# Antibody Fv variants against a Pedobacter KTSC domain-containing protein

The target was a KTSC domain-containing protein from Pedobacter.

Target sequence: MPSTAIAKIAYDKENEILMIEFQSGKIYYYMDVPEGVYLTLKTTRSKGGYFNKYIKGNYEFEELNLQ

Starting Fv, with the heavy chain (HC) and light chain (LC) each numbered sequentially: VH: EVQLVQSGAEVKKPGSSVKVSCKASGGTLSSYTVSWVRQAPGQGLEWMGGIKVSFDVANYAQKFQGRVTITADESTSTAYMELSSLRSEDTAVYYCARLKPGGNDGGSWGQGTLVTVSS VL: NFMLTQPHSVSESPGKTVTISCTRSSGSIEDGYLYWYQQRPGSAPTTVIYRGTDRASGVPDRFSGSIDSSSNSASLTISGLKTEDEADYYCQSSGLSFLPAVFGGGTKLTVL

Co-folded model of the target and the binder:
Amino acid sequence: MPSTAIAKIAYDKENEILMIEFQSGKIYYYMDVPEGVYLTLKTTRSKGGYFNKYIKGNYEFEELNLQ
Amino acid sequence: EVQLVQSGAEVKKPGSSVKVSCKASGGTLSSYTVSWVRQAPGQGLEWMGGIKVSFDVANYAQKFQGRVTITADESTSTAYMELSSLRSEDTAVYYCARLKPGGNDGGSWGQGTLVTVSS
Amino acid sequence: NFMLTQPHSVSESPGKTVTISCTRSSGSIEDGYLYWYQQRPGSAPTTVIYRGTDRASGVPDRFSGSIDSSSNSASLTISGLKTEDEADYYCQSSGLSFLPAVFGGGTKLTVL
């Protein structure tokens, strides 16, 4: 994983896809993420901690190459 | 049944830019990816780039990086592709296609927009 | 990055069966989603197969898609060939986010 610091979060409710952009500029799409997980990540103080505990390794993902 | 309706054919001079629109009729672009694909005369399909509309995140083929800009306007259900610094080899039919991640359908294609670049 | 390789052309007689291959150069053919498109002369492409094996709405059941992990390839099989099946056929692979997309070079199917 690039930087552990999260810069941006977005969520596609219909397709259950969570987008995370890290401070490094890398973008990851996490598949089949329940909306409750997104809402908790969005509001938590320690986003990196929540990500590492509940998201990382728990969902299929894809790194989006912007170059 | 969603239809993708593209803007009309264009004749352009080298060095200029073109912006092609792609409007979803009878549906939306939210939760979809819109890809732009071109086809030069007698050639195959060439992916130029695309946009995940709800995230406003575009991705471009390396060949077009720096010359192409892909955007979408969810309020009008319209995606756009702008190609700058046109050359004669950019003469092609430009298609948009709408796909839904994990969806039950094969997506939709626009009718195509002929862009002719000539002096 | 990877490439998808298709034969340049295939031909077969009406009523027979043809198979068009699509081989992925690196990474697994099973990564992401695989599509097959038909393009008749002068027309926009239309989807025949999505997600490797699923027929798009209105596509006859004589069209079928398959995945062969051992050869790292996908195949489009058309049985009971008809003259209206004469077209160019393209495979496409995309990531789970549907970006980026990779197209095969296309296969011209001639029905003799």

All structures and binding effects described here were predicted by computation, and none was measured.

## HC CDR2 and LC CDR3

The mutant HC Phe55Gln + LC Ser97Lys ranked lower than the starting Fv, which remained the parent sequence. The edits exchanged an aromatic ring for a polar amide and a small hydroxyl for a long, positive side chain. Neither Fv could be placed reliably on the target, so contacts offered no explanation.

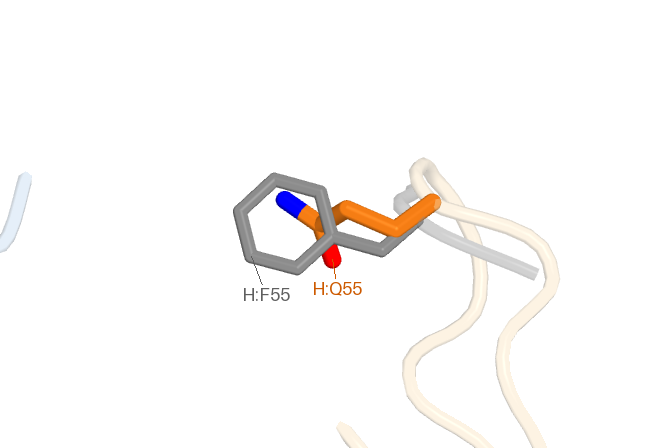
HC Gln55 (orange) and the old Phe55 (gray), with the old binder laid onto the new pose and no target residue (blue in other close-ups) near enough to draw. Throughout, dashed lines are the polar contacts of just the one model drawn; only those that persist from model to model count as bonds in the text.

LC Gly95Tyr was predicted to be deleterious. It put a large ring at a flexible CDR3 position, but the binding orientation stayed uncertain and no contact could be blamed.

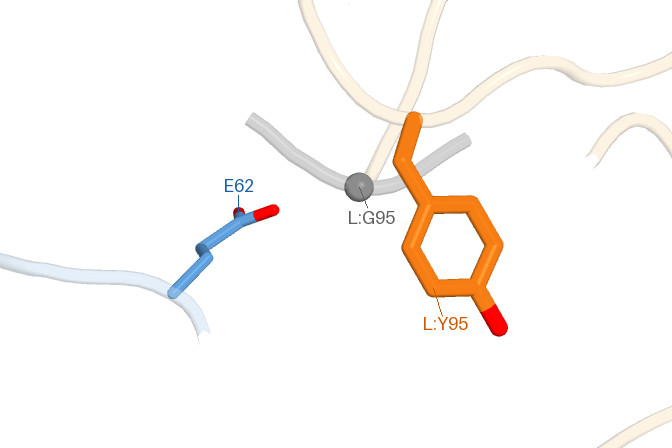
LC Gly95Tyr beside target Glu62.

A smaller replacement, LC Gly95Val, also ranked below the parent sequence, again without a dependable complex. Glycine allows backbone angles that other residues disfavor, so the loop may have needed that freedom.

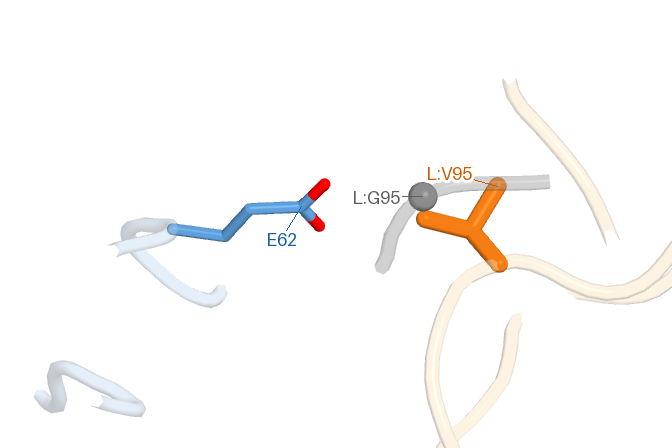
LC Gly95Val beside target Glu62.

Predicted affinity was lower for HC Lys52Leu + Val57Ser. This mutant replaced a charge with an aliphatic group at one CDR2 position and made another more polar. Its placement was unresolved, and the effects of the edits could not be separated.

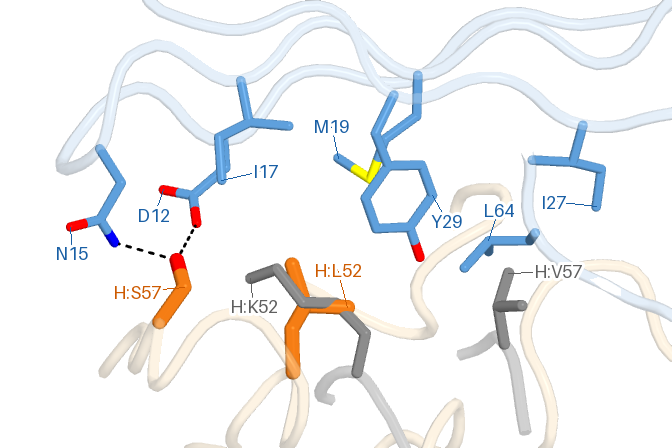
HC Lys52Leu + Val57Ser with target Asp12, Asn15, Ile17, Met19, Ile27, Tyr29 and Leu64.

HC Ser54Lys was less likely to bind, by the model. It added length and positive charge to CDR2, but the structure was too uncertain to show what the lysine met.

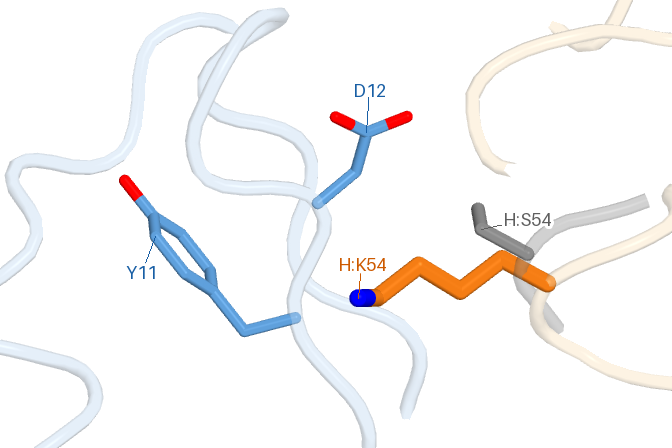
HC Ser54Lys near target Tyr11 and Asp12.

LC Leu99Trp was predicted to destabilize the complex. The CDR3 side chain stayed hydrophobic but became larger and more rigid, with no trustworthy contacts to account for the result. The starting Fv was still the parent sequence.

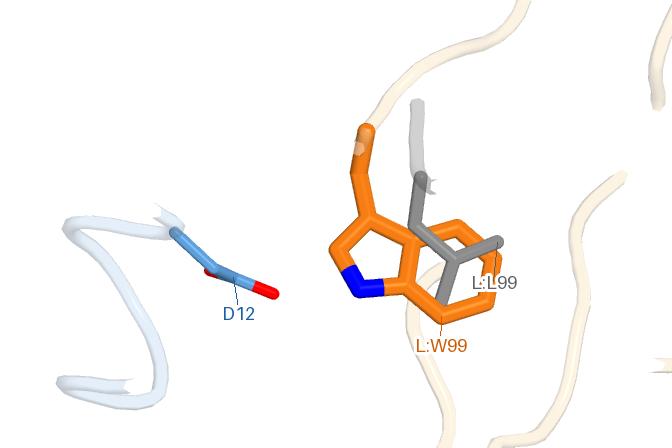
LC Leu99Trp near target Asp12, with the old binder superimposed on the new pose.

## The HC loops

HC Lys52Phe + Asn104Arg ranked far higher and became the parent sequence. Where the starting Fv had lacked a defined orientation, the model now placed HC Phe52, in CDR2, against target strand residues Ile17 and Tyr29. HC Arg104, in CDR3, reached the target's loops, forming a salt bridge with Asp32 and a hydrogen bond to the Asn15 backbone.

A phenyl ring plausibly suited that largely nonpolar patch better than a charged lysine, while arginine offered reach and charge that asparagine lacked. Neither edit was made alone, so the credit belonged to the pair.

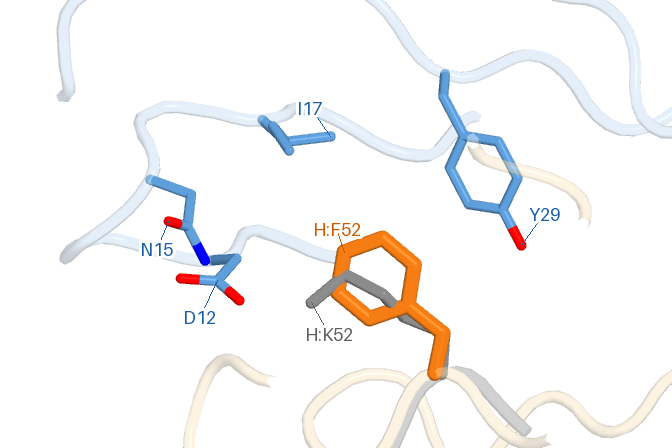
HC Lys52Phe among target Asp12, Asn15, Ile17 and Tyr29.

HC Ser30Arg, in CDR1, was predicted to be beneficial and was carried forward. Like the serine, the arginine only grazed target Glu14. Elsewhere, HC Asn59 shifted from target Leu64 to Leu66 and gained a hydrogen bond to the target's Gln67 backbone. HC Lys100 gained a hydrogen bond to target Asn15, while HC Pro101 lost contact with target Ile17. The benefit may have come from these shifts or from added positive charge near an acidic loop.

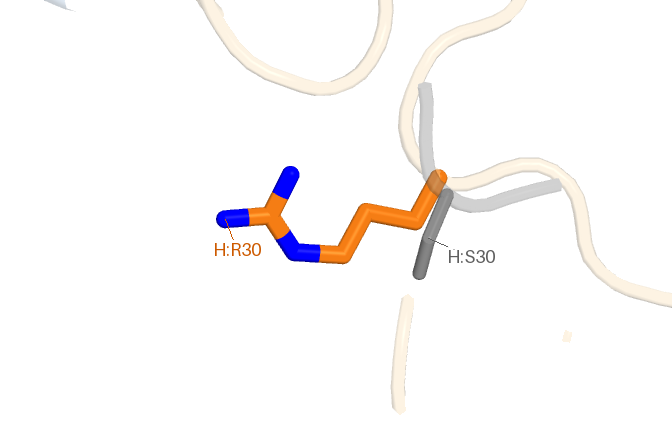
HC Ser30Arg, with no target residue close enough to be shown.

The mutant HC Asn59Ser + Arg104Tyr had lower predicted affinity and was set aside. HC Asn59, in CDR2, had hydrogen-bonded to the target backbone at Asn65 and Gln67 and rested on Leu66, whereas the shorter serine merely brushed target Leu64 and Leu66. HC Tyr104 found no lasting partner, giving up the links to target Asp32 and Asn15. Either loss could have explained the decline.

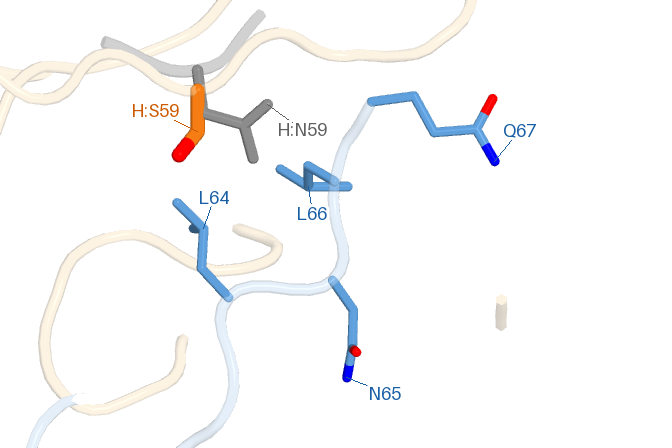
HC Asn59Ser alongside target Leu64, Asn65, Leu66 and Gln67.

## LC CDR3 and CDR1

LC Gly95Tyr, made this time on the updated parent sequence, ranked lower. The glycine had scarcely reached target Glu62, and the tyrosine packed against it. However, LC Ser97 moved from target Tyr29 to Leu64, and HC Asn59 lost its contact with target Leu66 and its bond to the Gln67 backbone. Accommodating the ring appeared to cost more than the added packing returned.

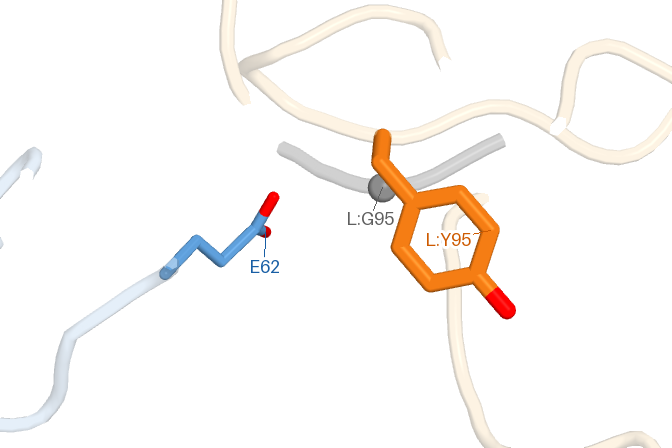
LC Gly95Tyr and target Glu62.

In CDR1, LC Tyr33Trp was predicted to be deleterious. The tyrosine had made glancing contact with target Met31, while the tryptophan held no consistent contact. HC Asn59 again lost target Leu66 and Gln67, and HC Lys100 lost its bond to target Asn15, suggesting that the larger ring altered how the whole Fv sat. Neither LC edit was kept.

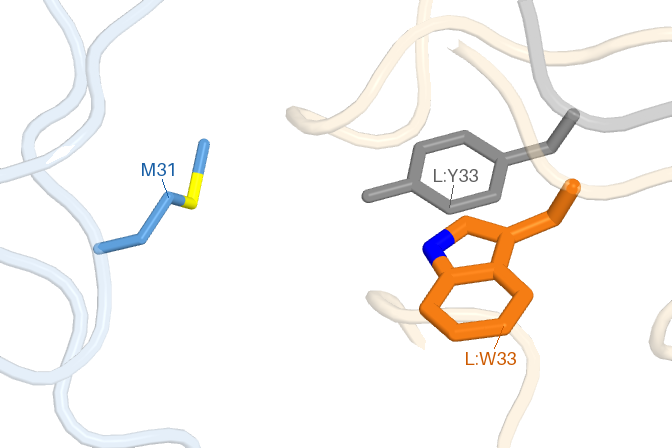
LC Tyr33Trp near target Met31.

## HC CDR2 and LC CDR3 along the target's strands and tail

HC Asn59Tyr was less likely to bind than the parent sequence, by the model. The ring lay along target Leu64, Asn65 and Leu66 and kept the hydrogen bond to the Asn65 backbone, but the bond to Gln67 was gone. Broader packing apparently did not make up for the asparagine's polar fit.

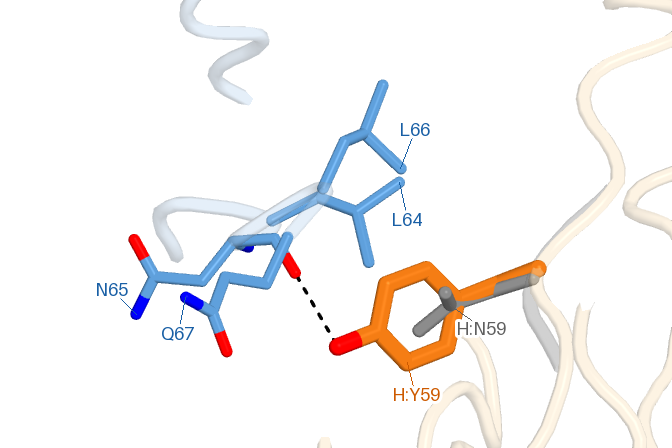
HC Asn59Tyr with target Leu64, Asn65, Leu66 and Gln67.

HC Asn59Phe also ranked lower. It covered the same target residues as the tyrosine but made no hydrogen bonds to them, and renewed packing of HC Pro101 on target Ile17 did not compensate. Serine, tyrosine and phenylalanine had all lost the target's Gln67 backbone, suggesting that asparagine's length and amide group suited this tail.

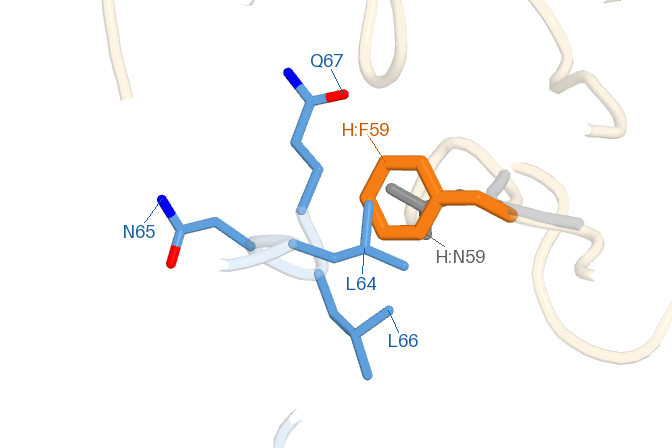
HC Asn59Phe with the target segment from Leu64 to Gln67.

HC Phe52Trp was predicted to destabilize the complex severely. The phenylalanine had rested on target Tyr29. Tryptophan kept that contact and added packing on target Ile17 and a hydrogen bond to Asp12, while HC Asn59 lost its bond to target Gln67. The indole may have been too bulky for the site, although the contacts did not explain so large a drop.

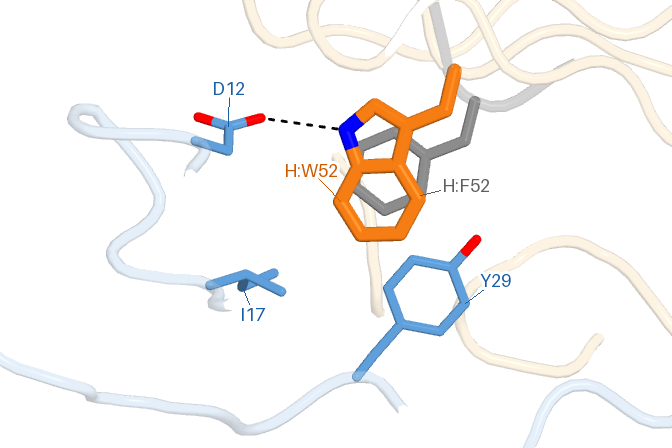
HC Phe52Trp with target Asp12, Ile17 and Tyr29.

Predicted affinity fell with HC Ser54Val + LC Ser97Pro, leaving the parent sequence unchanged. The valine replaced a hydrogen bond to target Asp12 with simple packing. The proline kept contact with target Tyr29 and lay against Glu62 and Leu64, but lost the serine's hydrogen bond to Glu62.

Next to it, LC Leu96 lost its packing on target Tyr29 and its backbone bond to Glu62, and HC Asn59 lost its bond to target Gln67. Each edit removed hydrogen-bond donation to a carboxylate, a likely cost that could not be assigned to either alone.

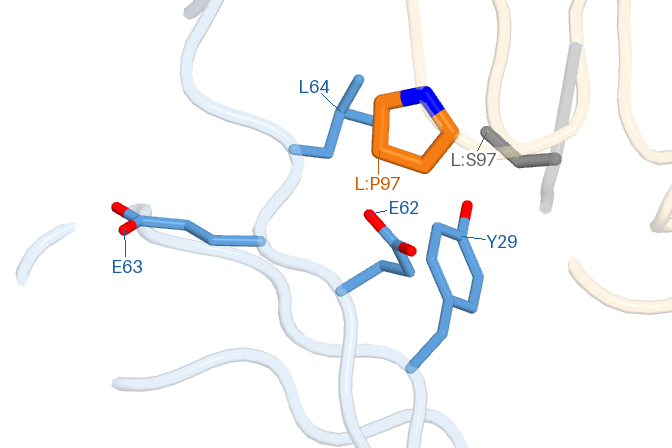
LC Ser97Pro with target Tyr29, Glu62, Glu63 and Leu64.

LC Pro100Tyr was predicted to be beneficial and was retained. The proline had been only marginally in touch with target Asn65, and the tyrosine had no persistent target contact. New interactions arose elsewhere: LC Tyr33 hydrogen-bonded to target Glu60, LC Leu96 packed against target Phe61, and HC framework residue Gln65 met target Gln67. The effect was therefore probably indirect, perhaps through a change in the shape of LC CDR3.

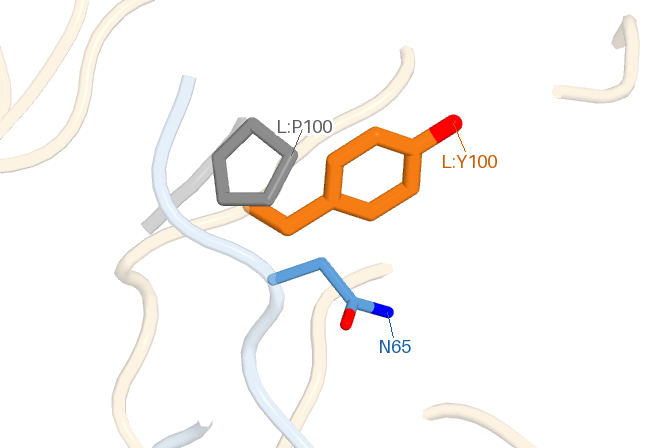
LC Pro100Tyr near target Asn65.

## The whole interface

The best design overall carried HC Ser30Arg + Lys52Phe + Asn104Arg together with LC Pro100Tyr. It ranked far higher than the starting Fv, and its interface was predicted with confidence.

Final sequence: VH: EVQLVQSGAEVKKPGSSVKVSCKASGGTLRSYTVSWVRQAPGQGLEWMGGIFVSFDVANYAQKFQGRVTITADESTSTAYMELSSLRSEDTAVYYCARLKPGGRDGGSWGQGTLVTVSS VL: NFMLTQPHSVSESPGKTVTISCTRSSGSIEDGYLYWYQQRPGSAPTTVIYRGTDRASGVPDRFSGSIDSSSNSASLTISGLKTEDEADYYCQSSGLSFLYAVFGGGTKLTVL

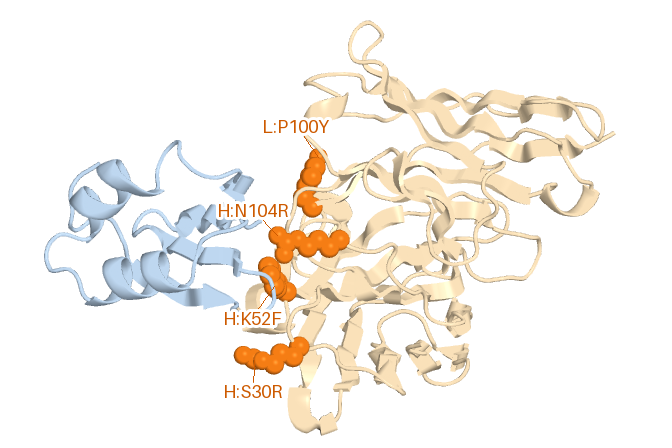
The final complex, with the target in pale blue, the binder in pale orange and side chains that differ from the start as orange spheres.

The predictions favored hydrophobic side chains over the target's strands, centered on target Tyr29, which was contacted by HC Phe52, HC Phe55, LC Leu96 and LC Leu99. HC Phe55 extended this cover to target Ala10, Tyr11, Asp12, Ile17 and Met19. The LC leucines reached target Met31, Phe61, Glu62 and Leu64.

Around that center, the model favored hydrogen-bond donors and positive charges facing acidic residues. Small hydroxyl side chains served at HC Ser31 and Ser54 for target Asp12, and at LC Ser97 for target Glu62, while LC Tyr33 reached target Glu60. HC Lys100 and Arg104 paired with target Glu14 and Asp32, respectively, and also bonded to Asn15. The amides of HC Asn59 and Gln65 held the target's Gln67 backbone. Arginine at HC position 30 and tyrosine at LC position 100 were preferred despite little or no direct contact.

The predictions argued against tryptophan at HC position 52 or LC positions 33 and 99, aromatic rings at HC position 59, and valine or tyrosine in place of LC Gly95. They also disfavored mutants that stripped polar partners from the target's carboxylates. On this surface, keeping the hydrogen bonds around the hydrophobic center appeared to matter more than adding packing.